Researcher: The target is a Streptomyces phosphopantetheine-binding protein: MPRALDTASLEQAVAEIWCDILDLPVTKPSEDFMASGGDSIQLLRLISRVKSEFGTELSLVEFLKEPTVESVVAAIAAQS

The starting antibody Fv is: VH: EVQLVESGGGLVQPGGSLRLSCAASGYTFSSNRVHWVRQAPGKGLEWVGYNDLGLGQSNYNEKFKGRFTISSDKSKNTAYLQMNSLRAEDTAVYYCSRRDSDTQKRYWGQGTLVTVSS VL: DIQMTQSPSSLSASVGDRVTITCRASQAISYNLAWYQQKPGKAPKLLIYSISKLLTGVPSRFSGSGSGTDFTLTISSLQPEDFATYYCQERGEYGYTFGQGTKVEIK

Modelled complex:
């Protein structure tokens, strides 16, 4: 059964995954993945987690243009 | 699996210096942050700081700022804790710790003992 | 600076008891609060992260809850291997502060 989250709840869920992967305490939705200490290995983990948690195929090319929590949230919303 | 090995502990006089190392080996899904945590004999855990191996940035518990320097060598997958102006109250087991980005498990070394005593 | 205060500092309990340990923060914490178990002579072991998420392999008798400044670790039915010292830790932008610990001893 499909389940929709509002933007704030989805943003929180993505932020938690993001912080878990990078070992961050918190993040702002606009912070850059690579500037926060992410590398190609962590990026692969993020893509995998977003697929498994939300069913969303995160486009690497599009994500790298603006690699933020906001962009992940937008991708999830667009594919749901 | 990741293994962390601390080294460089030992006996040092007050006012002295020591440099601790934390070398990581094994599979590399670990986050780039290497934390240092210490525990004085019979006491609780105290966070010292971290270094981000990817960015080369460090963050410190304010208590240690100015005396301790945390650094790294990314090519060796190793973090360092330089301790200066050591005091008796710095006597502790020093641990390093990293988090697995896939499983969220936190790896710890076995710790290295620093004893500050005349 | 954030202070983390655990209660009680120690407790005695019997196998099968329900044990509750509290952790109070001097400032509100969003979701990044962890619980660790430590046995003598060993490094700490992460049990729970993000307030209530059990790490794989941690027995389901452990649970975490709370919000704001007040957090709880519960062991629903204490087992012999659970006699240890437990620490909470906040992970905030200005530090990674541990509570002072709670020692759980056999009665």

How does it sit?

Modeller: All structures and outcomes here are unverified predictions from a structural model. Numbering is sequential along each chain, and residues without VH or VL belong to the target.

The Fv covers an acidic helix and the following loop. VH Arg99 forms a salt bridge with Asp20, VH Arg106 and VL Arg91 with Asp23, and VL Lys53 with Glu16. VH Arg33 and VL Tyr96 pack on Leu24 and Pro25 respectively, while VH Asp102 pairs with Arg45 on another helix.

Researcher: Is binding impaired by VH Gln57Arg with VH Arg99Lys?

Modeller: No, it's predicted to be enhanced, and this mutant becomes the reference. In CDR-H3, VH Lys99 keeps the Asp20 salt bridge and adds a hydrogen bond to that residue's backbone, perhaps because the slimmer cation fits better. VH Arg57 only grazes Ala35, and VH Phe29 leaves Ile41 and Arg45. Neither mutation can be credited alone.

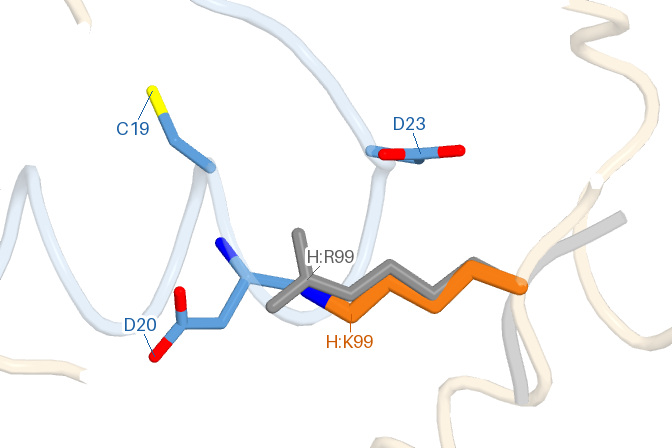
VH Arg99Lys, with the old side chain gray, the new one orange, and target Cys19, Asp20 and Asp23 blue. Each close-up shows one of several predicted models, with close polar atoms joined by dashes; the text goes by what most predictions agree on, which may be fewer bonds.

Researcher: Say whether VH Arg33Leu with VL Tyr31Asn hurts or helps.

Modeller: It's predicted to hurt. VH Leu33 packs on Asp23 and Leu24 but cannot make the arginine's hydrogen bonds to the Leu22 and Ser36 backbones. In CDR-L1, VL Asn31 hardly reaches Glu16, where the tyrosine lay across Gln12, Ala13 and Glu16. Either loss could be responsible.

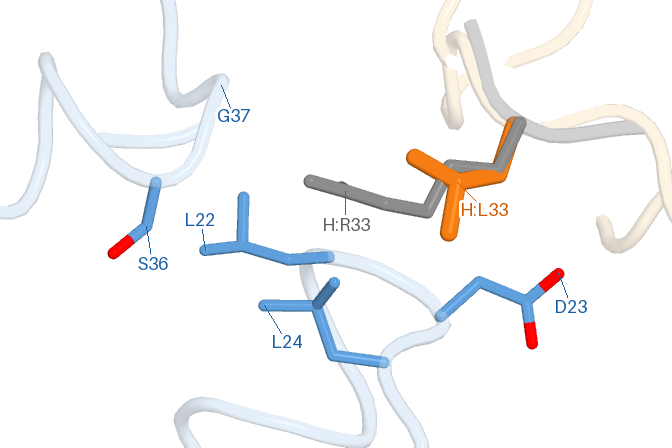
VH Arg33Leu beside target Leu22, Asp23, Leu24 and Ser36.

Researcher: Tighter or looser after VH Asp102Gln with VL Arg91Lys, Gly92Ile and Gly95Glu?

Modeller: Much looser, by prediction. Neutral VH Gln102 loses the Arg45 salt bridge. In CDR-L3, VL Lys91 pairs with Asp23, abandoning Glu16 and Asp20, which the arginine bridges in the reference. VL Ile92 loses glycine's backbone hydrogen bond with Pro25, possibly through crowding, and VL Glu95 finds no lasting partner.

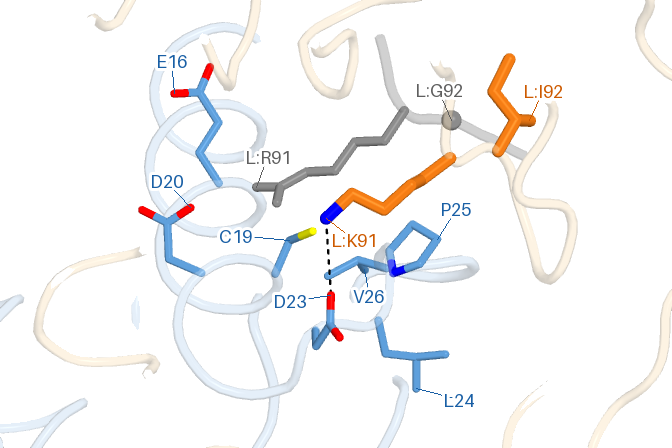
VL Arg91Lys and Gly92Ile near target Glu16, Asp20, Asp23 and Pro25.

Researcher: Is VH Asp102Glu with VL Arg91Phe likely to hurt the interaction?

Modeller: Yes, it likely hurts badly. The model cannot place this mutant reliably, so its contacts are unknown. VH Glu102 retains its charge, but VL Phe91 cannot form salt bridges with Glu16 and Asp20, making it the likelier suspect.

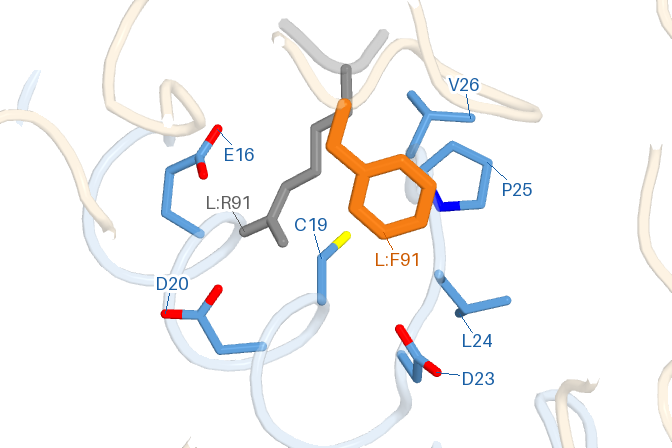
VL Arg91Phe laid onto the reference pose, near target Glu16, Asp20 and Pro25.

Researcher: Should I expect VL Tyr31His with VL Gly92Arg to leave binding intact, or change it?

Modeller: Expect a large change for the worse, with no dependable pose. Histidine offers the helix less surface than tyrosine, and arginine may crowd the close backbone approach of VL Gly92 to Pro25.

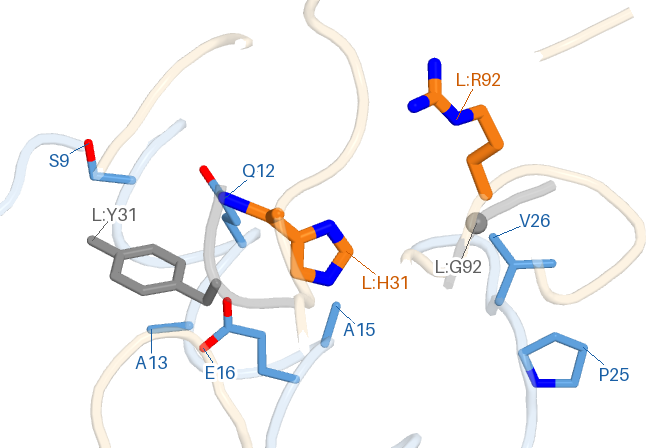
VL Tyr31His and Gly92Arg near target Gln12, Glu16 and Pro25.

Researcher: Is binding impaired by VH Tyr50Phe with VH Gln104His?

Modeller: Yes, in the prediction. In CDR-H2, VH Phe50 packs on Leu24 and Pro25 as tyrosine did. VH His104 gains a hydrogen bond to Asp20, but VL Arg91 loses its salt bridge there, and VL Asn32 leaves Glu16. These shifts don't clearly explain the decline.

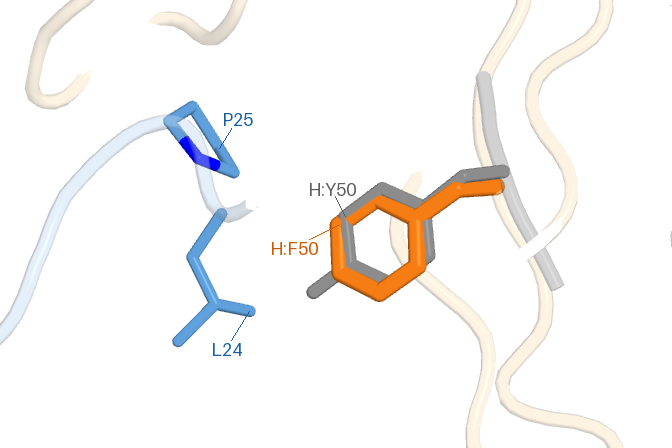
VH Tyr50Phe against target Leu24 and Pro25.

Researcher: Do VH Ser31His, Lys99Gln and Ser101Gln with VL Tyr31Trp hurt or help?

Modeller: They're predicted to hurt greatly, and no trustworthy pose emerges. VH Gln99 removes the charge facing Asp20. The other mutations add bulk, at VH 31 near Leu22, VH 101 against Ile21 and VL 31 against Glu16. Any could contribute.

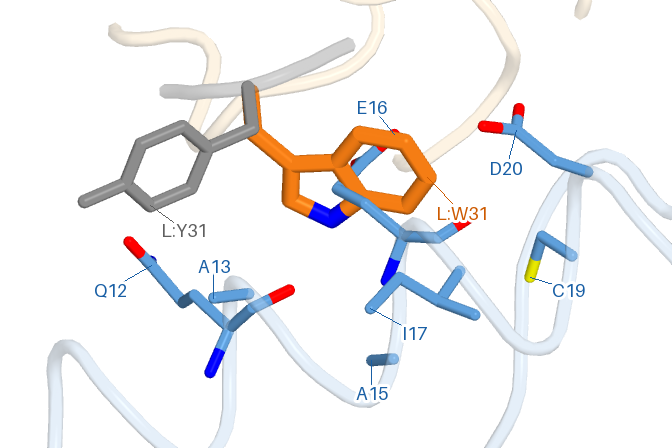
VL Tyr31Trp laid onto the reference pose, near target Gln12, Ala13 and Glu16.

Researcher: Tighter or looser after VH Ser31Thr with VH Gln104Gly?

Modeller: Neither, really, in the model, so the reference stays. Both positions touch the target only lightly before and after. The salt bridges from VH Asp102 to Arg45 and VL Arg91 to Asp20 disappear, which suggests neither is indispensable.

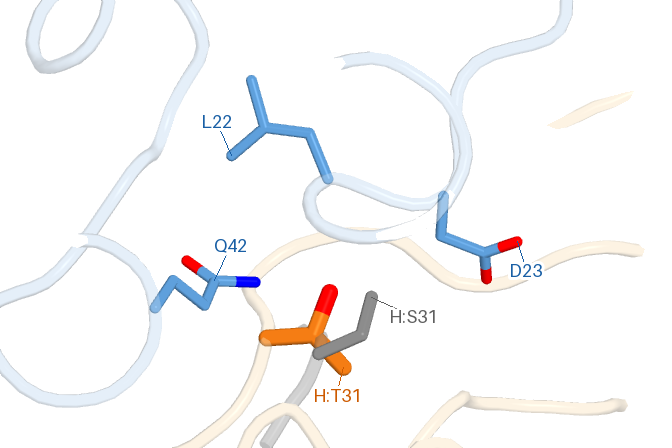
VH Ser31Thr near target Leu22, Asp23 and Gln42.

Researcher: Is VL Tyr31Thr with VL Arg91Lys likely to hurt?

Modeller: Yes, it likely hurts a great deal. VL Thr31 trades the ring's packing for a backbone hydrogen bond to Glu16. VL Lys91 keeps Cys19, Asp20 and Pro25 but loses both the salt bridge and the hydrogen bond with Glu16. Arginine's broad guanidinium group may span this site better, though both mutations could matter.

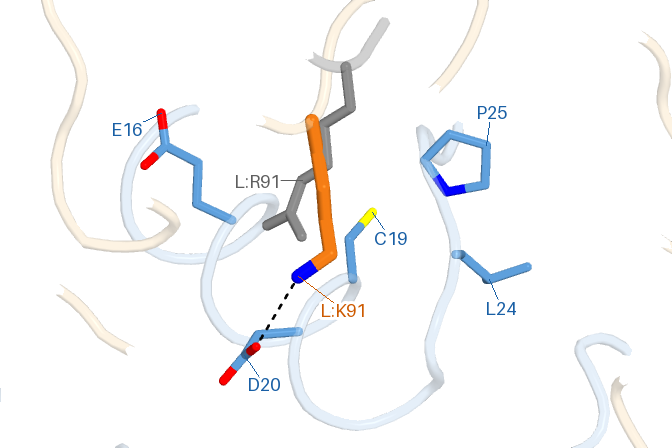
VL Arg91Lys near target Glu16, Cys19, Asp20 and Pro25.

Researcher: Should I expect VH Ser31Trp with VL Gly95Met to leave binding intact?

Modeller: No, expect it to be much worse, without a credible pose. VH Ser31 brushes Leu22, Asp23 and Gln42, and VL Gly95 brushes Pro25. Large side chains may not fit those spaces.

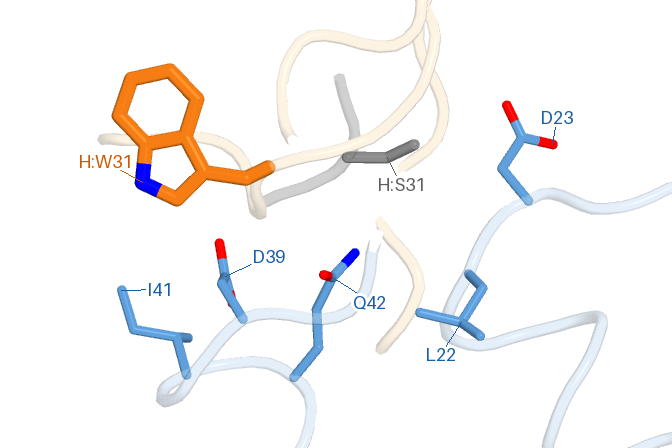
VH Ser31Trp near target Leu22, Asp23 and Gln42.

Researcher: Is binding impaired by VH Arg33Leu and Gln104Phe with VL Ile51Ala and Tyr96Phe?

Modeller: Not at all; it's predicted to be greatly enhanced, giving a new reference. VH Phe104 packs on Ile21 and Arg49, where glutamine made only glancing contact. VH Leu33 again trades hydrogen bonds for packing on Asp23 and Leu24. VL Phe96 keeps Pro25 but loses tyrosine's hydrogen bond to Leu24, and VL 51 stays clear of the target. VL Ser30 gains a hydrogen bond to Glu16, and VL Tyr49 to Arg49.

Better nonpolar packing is a plausible cause, though no mutation is isolated. VH Arg33Leu also appeared in a weaker mutant, so its companions matter.

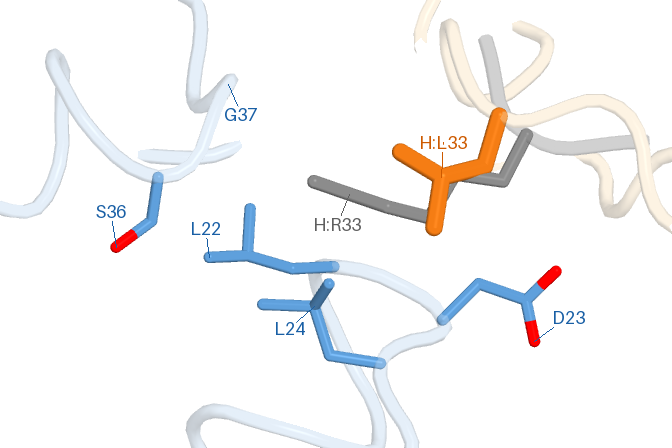
VH Arg33Leu beside target Leu22, Asp23, Leu24 and Ser36.

Researcher: Say whether VH Asp102Arg with VL Asn32Tyr hurts or helps.

Modeller: It's predicted to hurt severely. VH Arg102 reaches Ile41 and makes a backbone hydrogen bond to Arg45, but replaces a salt bridge with like charges. VL Tyr32 spreads over Glu16 and Asp20, while VL Tyr49 loses Asp20 and Arg49. The added packing apparently doesn't compensate.

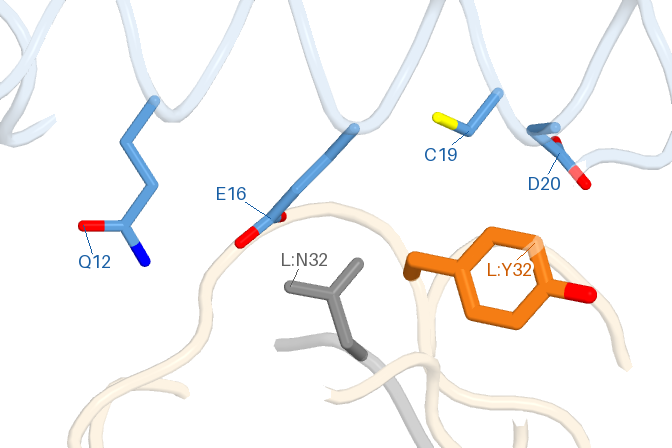
VL Asn32Tyr near target Glu16, Cys19 and Asp20.

Researcher: Tighter or looser after VH Asn32Phe, Tyr50Gly, Ser101Asp and Asp102Arg?

Modeller: Predicted far looser, with the placement uncertain. VH Gly50 removes the ring covering Leu24 and Pro25, and VH Arg102 again reverses the charge that paired with Arg45. VH Phe32 adds bulk near Gly37 and Asp39, and VH Asp101 adds charge near Gln42. Their effects can't be separated.

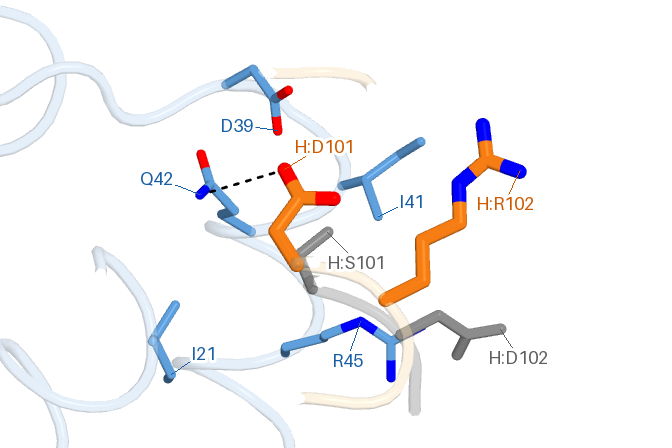
VH Ser101Asp and Asp102Arg near target Ile21, Gln42 and Arg45.

Researcher: Is VH Leu33Tyr with VH Arg57Gln likely to hurt?

Modeller: Yes, it likely hurts substantially. VH Tyr33 keeps Leu24 and hydrogen-bonds to the Ser36 backbone, but stops packing on Asp23. Restoring VH Gln57 removes the salt bridge that arginine makes with Glu31 in this reference. A poorer fit, the lost charge or both may explain it.

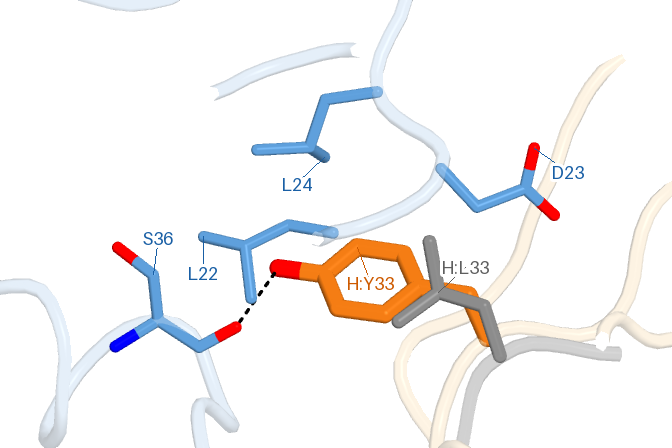
VH Leu33Tyr near target Asp23, Leu24 and Ser36.

Researcher: Should I expect VH Phe29Ser with VH Leu55Gly to leave binding intact, or change it?

Modeller: Expect a change for the better; this becomes the reference. VH Phe29 had no stable contact left, whereas the backbone of VH Ser29 hydrogen-bonds to Gln42. VH Gly55 gives up leucine's packing on Gly37, but VH Asn32 regains hydrogen bonds to the Gly37 backbone and Asp39, and VH Ser31 packs on Leu22. Less bulk may let CDR-H1 settle closer.

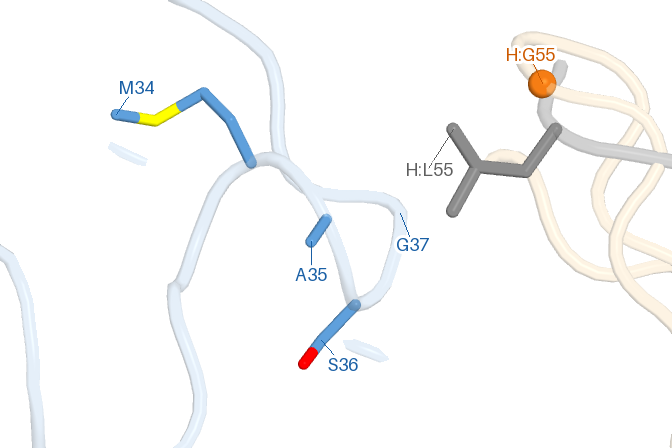
VH Leu55Gly near target Ala35, Ser36 and Gly37.

Researcher: Which design is best overall?

Modeller: That last mutant, predicted to bind far better than the start, with a confidently modelled interface. It carries VH Phe29Ser, Arg33Leu, Leu55Gly, Gln57Arg, Arg99Lys and Gln104Phe, plus VL Ile51Ala and Tyr96Phe: VH: EVQLVESGGGLVQPGGSLRLSCAASGYTSSSNLVHWVRQAPGKGLEWVGYNDLGGGRSNYNEKFKGRFTISSDKSKNTAYLQMNSLRAEDTAVYYCSRKDSDTFKRYWGQGTLVTVSS VL: DIQMTQSPSSLSASVGDRVTITCRASQAISYNLAWYQQKPGKAPKLLIYSASKLLTGVPSRFSGSGSGTDFTLTISSLQPEDFATYYCQERGEYGFTFGQGTKVEIK

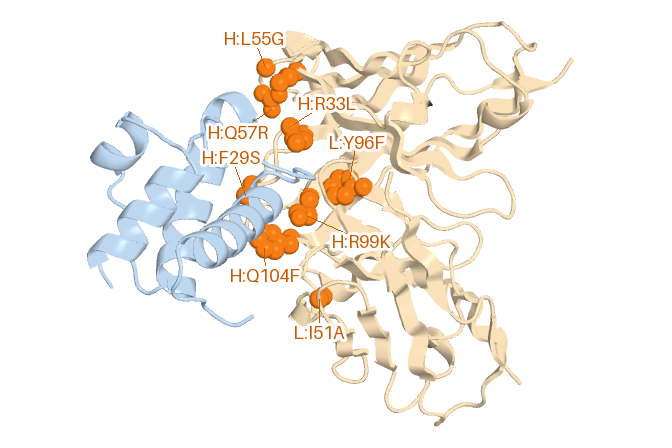
The final complex, with the target pale blue, the binder pale orange, and side chains that differ from the start as orange spheres.

Researcher: What does this target want from a binder?

Modeller: The predictions favor cations at the acidic center: VH Lys99 and VL Arg91 at Asp20, and VH Arg106 at Asp23, supported by VH His35. Around it they favor nonpolar surfaces, with VH Leu33, VH Tyr50 and VL Phe96 over Leu24 and Pro25, and VH Phe104 on Ile21 and Arg49. VH Asp102 complements Arg45, and small polar CDR-H1 residues suit Gly37, Asp39 and Gln42.

They disfavor replacing VL Arg91 or VL Tyr31, making VH 102 positive, and putting large side chains at VH 31, VL 92 or VL 95. Every mutant combines mutations, so these preferences for individual positions remain inferences.